Researcher: The target is a DUF2283 domain-containing protein from Planctomycetota, possibly just one domain of it.

Target sequence: MKDRYLEITFRKGKPLAAYLYLTGKKGVQCVKAIKIDEGLIADYDQNGVPIGLEIVSPATASVQQIKDALEKLHVEPISENELAPINGV

Starting binder, a 93-residue minibinder: GRKLRKITVTPEEGNGRKFVFVPISKDEAKEILKPGVILTIHLDPDGNLYVFIELPDNAPPPDTREEIRKIRRLLKKVVDEIIDAIEELLKQQ

Predicted complex (target, then binder):
Amino acid sequence: MKDRYLEITFRKGKPLAAYLYLTGKKGVQCVKAIKIDEGLIADYDQNGVPIGLEIVSPATASVQQIKDALEKLHVEPISENELAPINGV
Amino acid sequence: GRKLRKITVTPEEGNGRKFVFVPISKDEAKEILKPGVILTIHLDPDGNLYVFIELPDNAPPPDTREEIRKIRRLLKKVVDEIIDAIEELLKQQ
């Protein structure tokens, strides 16, 4: 089972927000959040390690936009399968 | 009181469904899983994990990103416990 996963929050069948957890570590706290692109906010732990990517409007986000963001964060590339539910919104 | 929650794990091939029961306290349920919240955890055959949270349509929507973040943080504890339970179940196979 992979350590990264995508979370999508819905209301009335419409996506409100999504979040990509970049680490499987428990107990990590976000101490800094930085906008890295339109609708994308990177969360960092106290050591400056990216721990999550907030997707403010999943309906307007693209897989490529998210892939580019992860490249900017210097994290492992993500497969389209890991992001498949974004295309289904 | 502690409540058991049923989690469905559906294999890609086959008609079998497996259930994992995760105990959560009544207080945790009130704080994290309000009536009408649907939590779905999907594990595909490649090991990709997705978490879907459907908010109740009879309650006001979150009106700020900060409220959405609070919901995410509250649900993270339950999601982590469910993921741990799924991993334990898979080890027993």

Where does the binder sit?

Modeller: Its fourth strand pairs with the target strand running from Tyr5 to Arg11. A binder loop follows, then its second helix lies across the neighboring target sheet and reaches target Met1. All the structures and outcomes here come from computation, with no assay behind them.

Researcher: The first step combines E54W and P61Y. Binder Glu54, on the pairing strand, rests on target Phe10 and hydrogen-bonds to the backbone of Lys12 and Gly13. Binder Pro61, in the loop, lies against target Arg11. What happens?

Modeller: The pair is computed to be about neutral, so the starting design stays the baseline. Trp54 keeps Phe10 but loses the hydrogen bonds, and Tyr61 only grazes Arg11. New contacts from binder Tyr50 to target Leu6 and Glu82 may compensate.

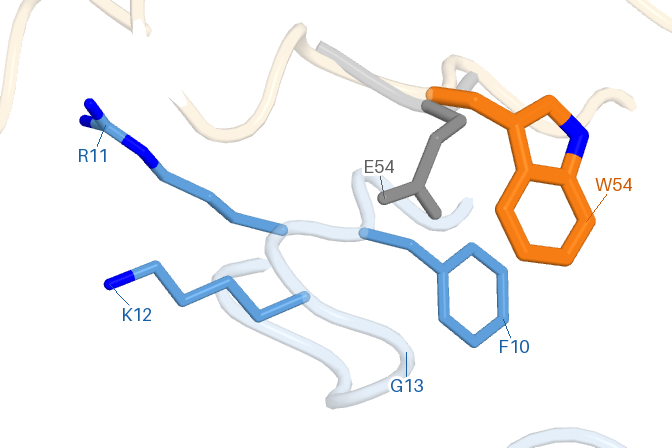
E54W near target Phe10, Arg11, Lys12 and Gly13, with the old side chain gray, the new one orange and the target's residues blue. Only one of the repeated predictions is pictured each time, with dashes for its possible hydrogen bonds; some don't hold up in repeat predictions, and the text doesn't count them.

Researcher: What about L49A? Binder Leu49, on the pairing strand, leans on target Tyr5.

Modeller: Predicted affinity falls sharply, and the change is dropped. No reliable bound structure emerges, so there are no new contacts to read. Alanine is probably too small to cover the tyrosine ring.

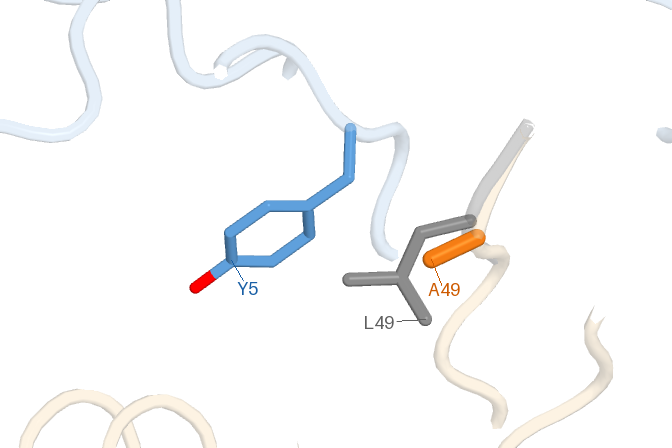
L49A beside target Tyr5.

Researcher: And K76M? Binder Lys76, on the second helix, hydrogen-bonds to target Tyr5 and rests against Tyr21.

Modeller: That is expected to hurt, so lysine stays. Met76 still meets Tyr21 but loses the hydrogen bond, and the salt bridge from binder Arg72 to target Asp43 also goes. This spot may prefer a charged, polar tip.

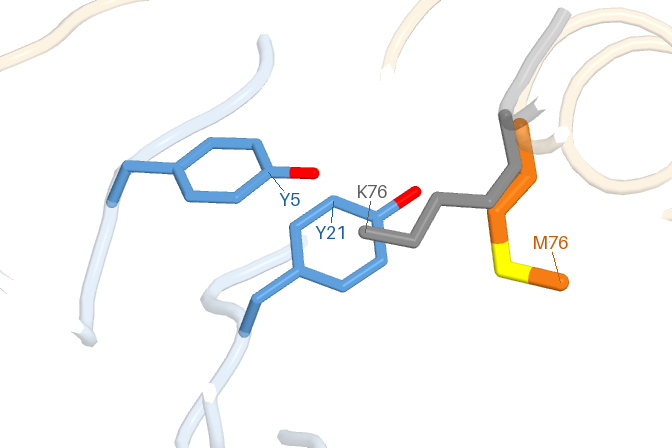
K76M with target Tyr5 and Tyr21.

Researcher: Suppose that same lysine, with its Tyr5 and Tyr21 contacts, becomes aromatic through K76Y?

Modeller: It is a poorer predicted binder and is set aside. The placement is too uncertain to describe contacts. Like methionine, tyrosine removes the positive charge, which may be their shared problem.

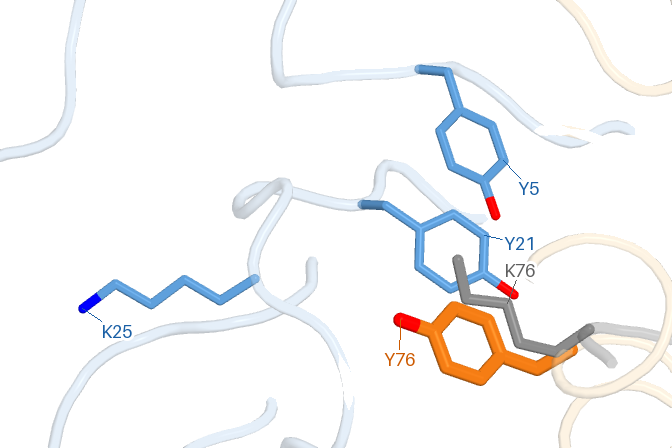
K76Y near target Tyr5, Tyr21 and Lys25.

Researcher: Now K76Y comes with E54R, so the binder also replaces the glutamate that touches target Phe10, Lys12 and Gly13.

Modeller: The combination is computed to be unfavorable, and the baseline stands. Tyr76 lies on Tyr21 without bonding to Tyr5, Arg54 hardly reaches Phe10, and binder Gly47 and Asn48 lose contacts with target Lys2. Since K76Y is unfavorable alone, the arginine's share is unclear.

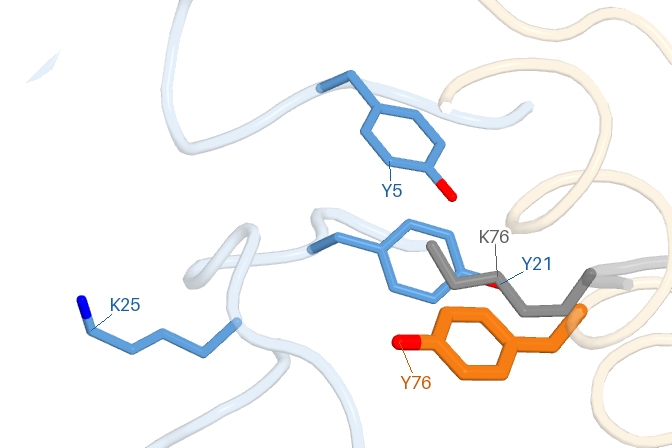
K76Y, made together with E54R, near target Tyr5, Tyr21 and Lys25.

Researcher: What does E54Y do alone, replacing that glutamate against Phe10 and the Lys12 and Gly13 backbone?

Modeller: Predicted affinity holds about level, and glutamate stays. Tyr54 keeps Phe10 and gives up the hydrogen bonds. Binder Asp57 gains one to the backbone of target Lys12, and binder Tyr50 adds contacts with Leu6 and Glu82, although binder Asn48 leaves Glu82. The gains and losses seem to cancel.

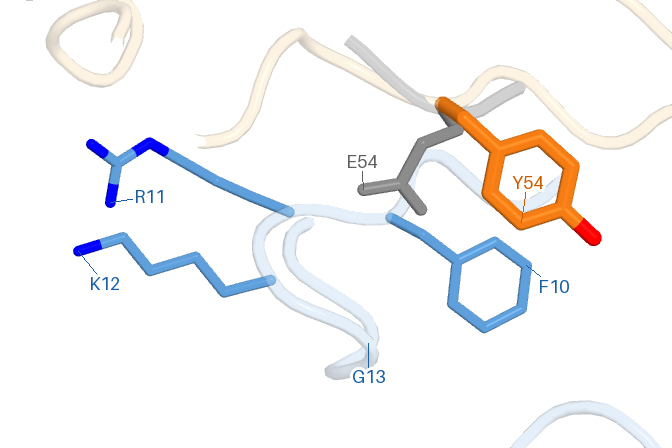
E54Y near target Phe10, Arg11, Lys12 and Gly13.

Researcher: Next is Y50N. Binder Tyr50, on the pairing strand, hydrogen-bonds to the backbone of target Asn81 and sits against Glu82 and Pro85 in a target helix.

Modeller: It is computed to make little difference and is not adopted. Asn50 retains only the Pro85 contact, which suggests the hydrogen bond to Asn81 contributes little overall.

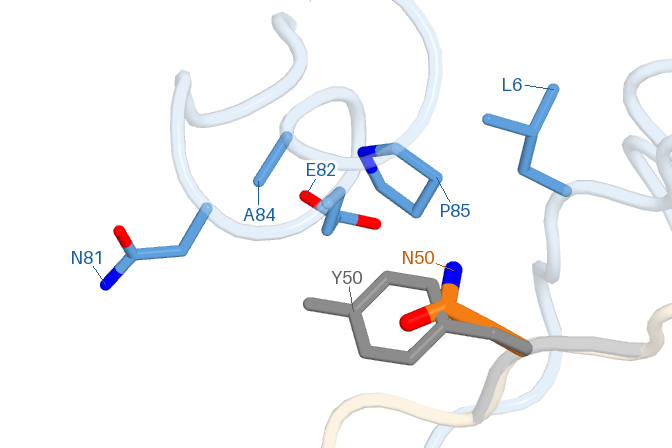
Y50N near target Leu6, Asn81, Glu82 and Pro85.

Researcher: How about N48E with R69Y? Binder Asn48, on the strand, hydrogen-bonds to target Lys2 and touches Glu82. Binder Arg69, on the helix, forms a salt bridge with the target's Glu54.

Modeller: Together they are predicted to diminish binding, so neither is kept. Glu48 gains a salt bridge to Lys2 but sits near the like-charged Glu82. Tyr69 only skims target Asp43 and Glu54, and binder Gly47 loses its backbone bond to Lys2. Repulsion, the lost arginine salt bridge, or both could be responsible.

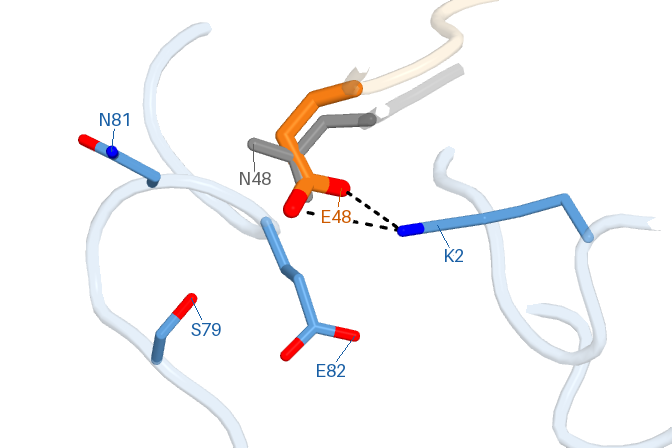
N48E near target Lys2, Asn81 and Glu82.

Researcher: Back at binder Tyr50, which touches target Asn81, Glu82 and Pro85, what does Y50F do?

Modeller: It is predicted to boost binding and becomes the baseline. Phe50 loses the Asn81 hydrogen bond but, unlike asparagine, keeps both Glu82 and Pro85. The likely advantage is a ring that covers this patch without the cost of taking a hydroxyl out of water.

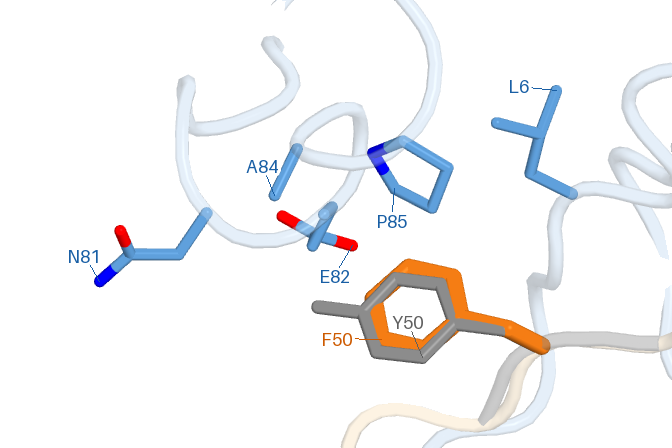
Y50F near target Leu6, Asn81, Glu82 and Pro85.

Researcher: Then I83M? Binder Ile83, on the second helix, presses against target Tyr5.

Modeller: Predicted affinity falls, and the change is discarded. Met83 leaves Tyr5 and only brushes target Met1, while binder Gly47 loses its backbone bond to Lys2. Uncovering Tyr5 may loosen this end of the interface.

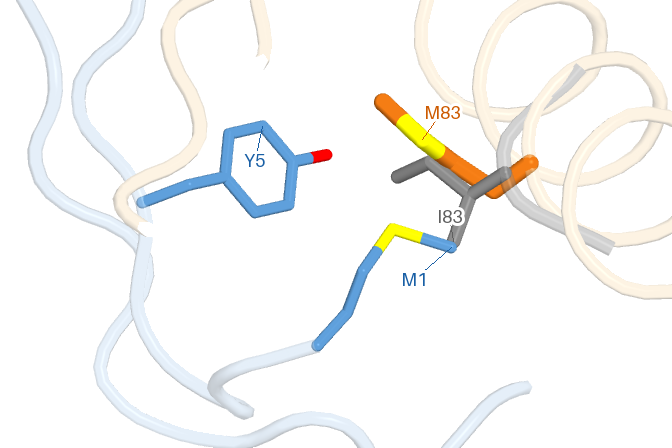
I83M with target Met1 and Tyr5.

Researcher: Another step replaces that Tyr5-facing isoleucine through I83R and adds E28N. Binder Glu28, on the first helix, has no consistent target contact.

Modeller: The pair is computed to be favorable, and both join Y50F in the baseline. Arg83 lies against target Met1 and Tyr5, while Asn28 stays out of contact. The arginine's long chain plausibly covers more of this patch, but neither change is isolated. Binder Lys76 loses its hydrogen bond to Tyr5, so that bond appears dispensable here.

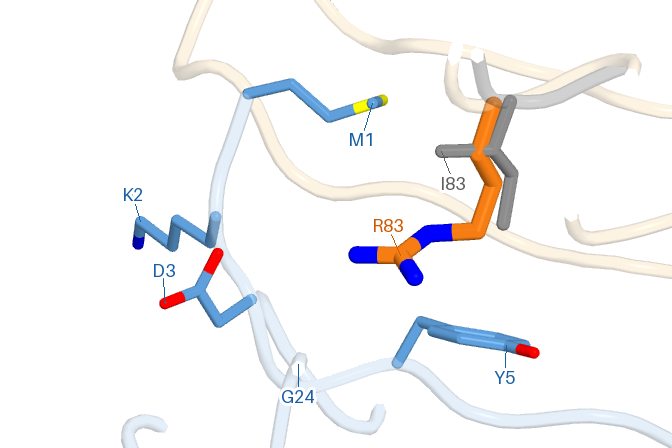
I83R near target Met1, Lys2, Asp3 and Tyr5.

Researcher: What about L49I? In this baseline, binder Leu49 contacts both target Met1 and Tyr5.

Modeller: That is expected to hurt, and leucine remains. Ile49 keeps Met1 but loses Tyr5, and a hydrogen bond gained from binder Glu54 to target Gly13 does not make up for it. Isoleucine branches closer to the backbone, so, taken with alanine, this suggests leucine's shape is what reaches the ring.

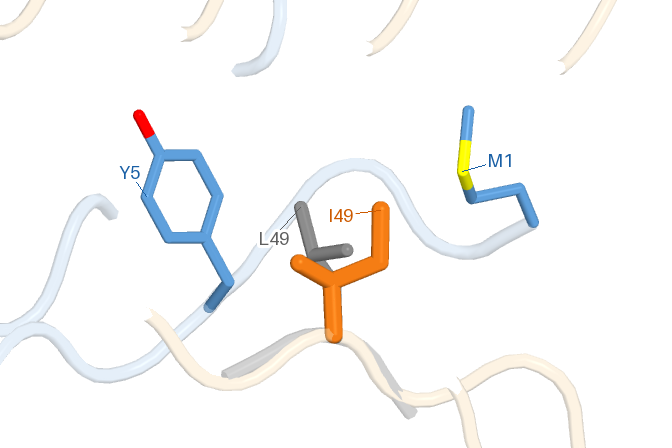
L49I with target Met1 and Tyr5.

Researcher: And I53V? Binder Ile53, on the pairing strand, touches target Glu7 and Thr9 and makes backbone hydrogen bonds with Ile8 and Phe10.

Modeller: Predicted affinity is essentially unchanged, so the baseline stays. Val53 preserves all those contacts. Both residues suit strands, and the extra carbon seems to add little.

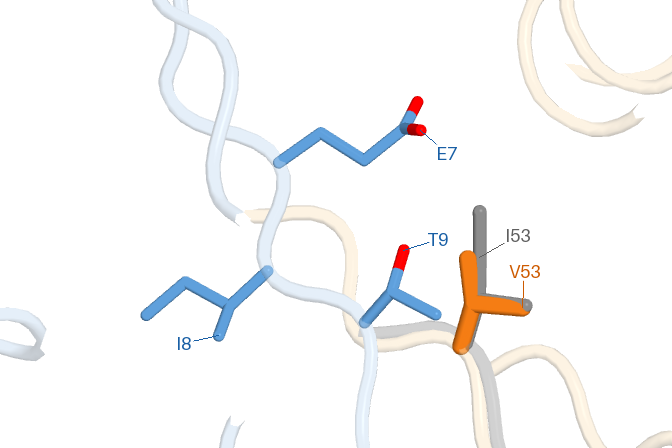
I53V with target Glu7, Ile8 and Thr9.

Researcher: What does L90Y do? Binder Leu90, late in the second helix, makes only glancing contact with target Met1.

Modeller: It gives a poorer predicted binder and is not kept. Tyr90 finds no lasting target contact. So small a loss does not really explain the result.

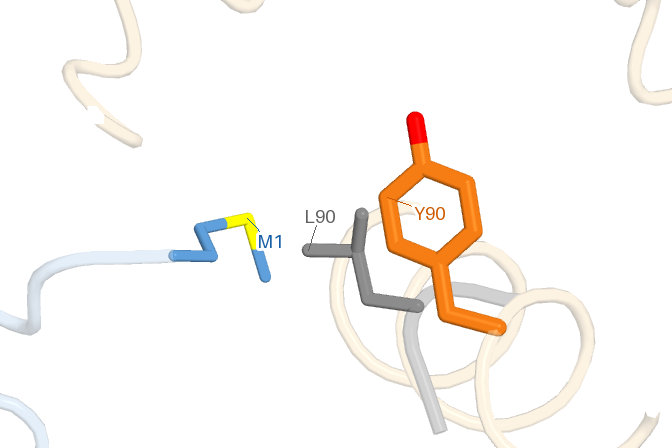
L90Y near target Met1.

Researcher: Next is A59M. Binder Ala59, in the loop, hydrogen-bonds through its backbone to target Arg11.

Modeller: Predicted affinity rises, and A59M enters the baseline. Met59 keeps the backbone bond and adds no target contact of its own. Binder Glu54 gains contacts with target Arg11 and Gly13, and binder Ile68 with Leu16, while binder Ile53 leaves Glu7 and Leu55 leaves Arg11. The effect may be indirect, through how the loop settles.

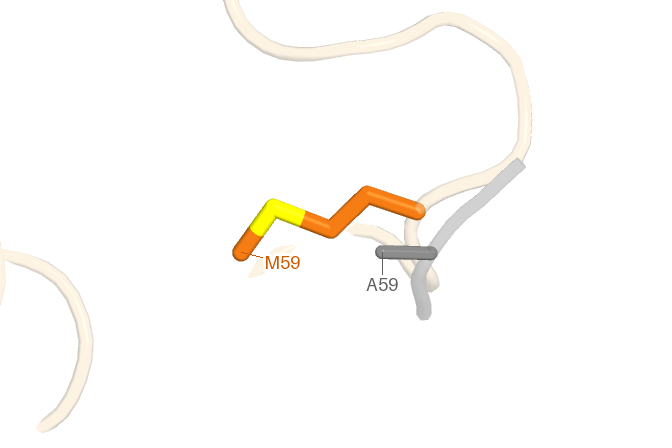
A59M, with no target residue close enough to draw.

Researcher: How about P45E? Binder Pro45, in the loop before the pairing strand, has no regular contact with the target.

Modeller: It is computed to be roughly neutral, and proline stays. Glu45 makes no regular contact either, which fits a tolerant position outside the interface.

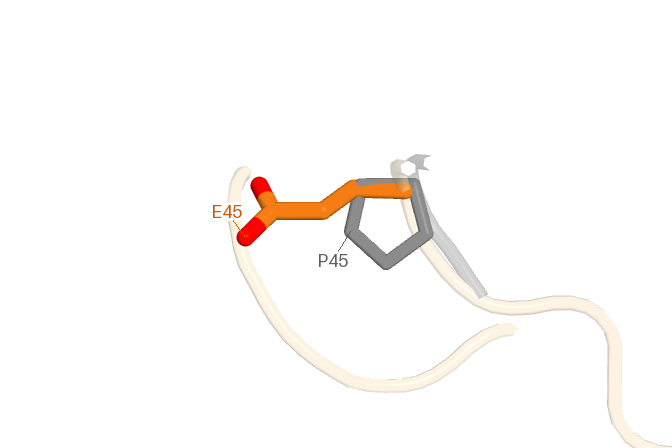
P45E, with no target residue near enough to show.

Researcher: And R73E with I82V? Binder Arg73 and Ile82 are both on the second helix, and neither consistently touches the target.

Modeller: They are predicted to diminish binding and are left out. The new residues also stay out of contact, yet binder Ile68 loses target Leu16, Leu75 loses Glu7, and binder Glu54 loses Arg11. Binder Ile53 and Arg65 gain contacts with target Glu7 and Glu54, respectively. The helix may shift, but the two changes cannot be separated.

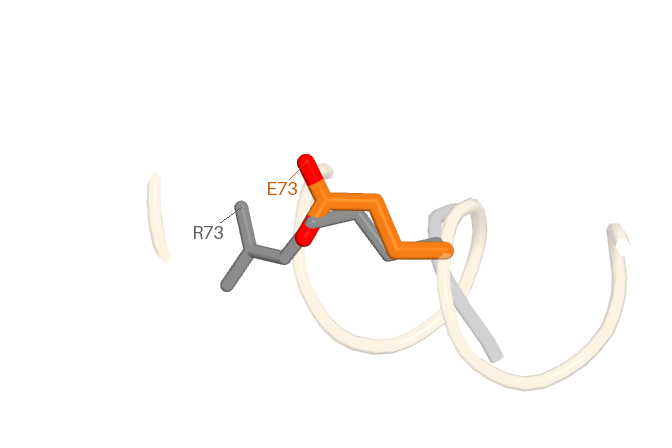
R73E, with no target residue within drawing range.

Researcher: Which design comes out best overall?

Modeller: The one carrying E28N, Y50F, A59M and I83R. It is a far better predicted binder than the start, with a confidently modelled interface in which binder Arg83 also forms a salt bridge with target Asp3.

Final sequence: GRKLRKITVTPEEGNGRKFVFVPISKDNAKEILKPGVILTIHLDPDGNLFVFIELPDNMPPPDTREEIRKIRRLLKKVVDEIRDAIEELLKQQ

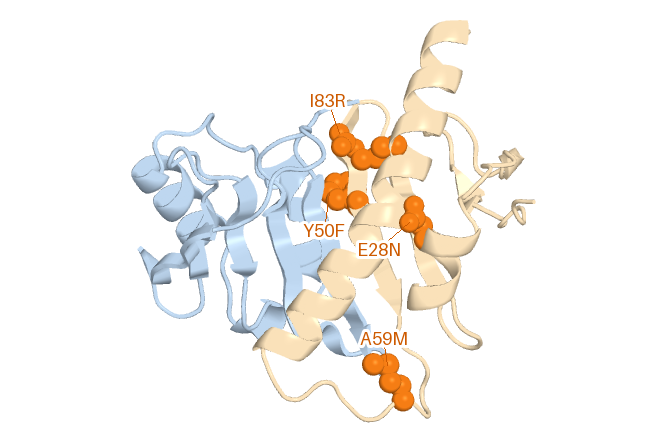
The final complex, with the target pale blue, the binder pale orange and the side chains that differ from the start as orange spheres.

Researcher: So what does this target want from a binder?

Modeller: The predictions favor a strand, binder Gly47 through Leu55, whose backbone pairs with target Lys2, Leu6, Ile8 and Phe10. On it, they favor leucine at 49 against target Tyr5 and phenylalanine at 50 against Glu82 and Pro85. Position 53 accepts isoleucine or valine, and 54 accepts glutamate or tyrosine. In the loop, methionine is preferred to alanine at 59.

On the helix, the favored design presents positive side chains: Arg65 and Arg69 to the target's Glu54, Arg72 to Asp43, Lys76 to Tyr21, and Arg83 to Met1, Asp3 and Tyr5. Binder Asp84 pairs with target Lys26. Of these helix residues, only Lys76 is supported by changes made singly.

The predictions argue against alanine or isoleucine at 49, methionine or tyrosine at 76, methionine at 83 and tyrosine at 90, and against the pairs N48E with R69Y and R73E with I82V. Above all, they favor keeping target Tyr5 covered.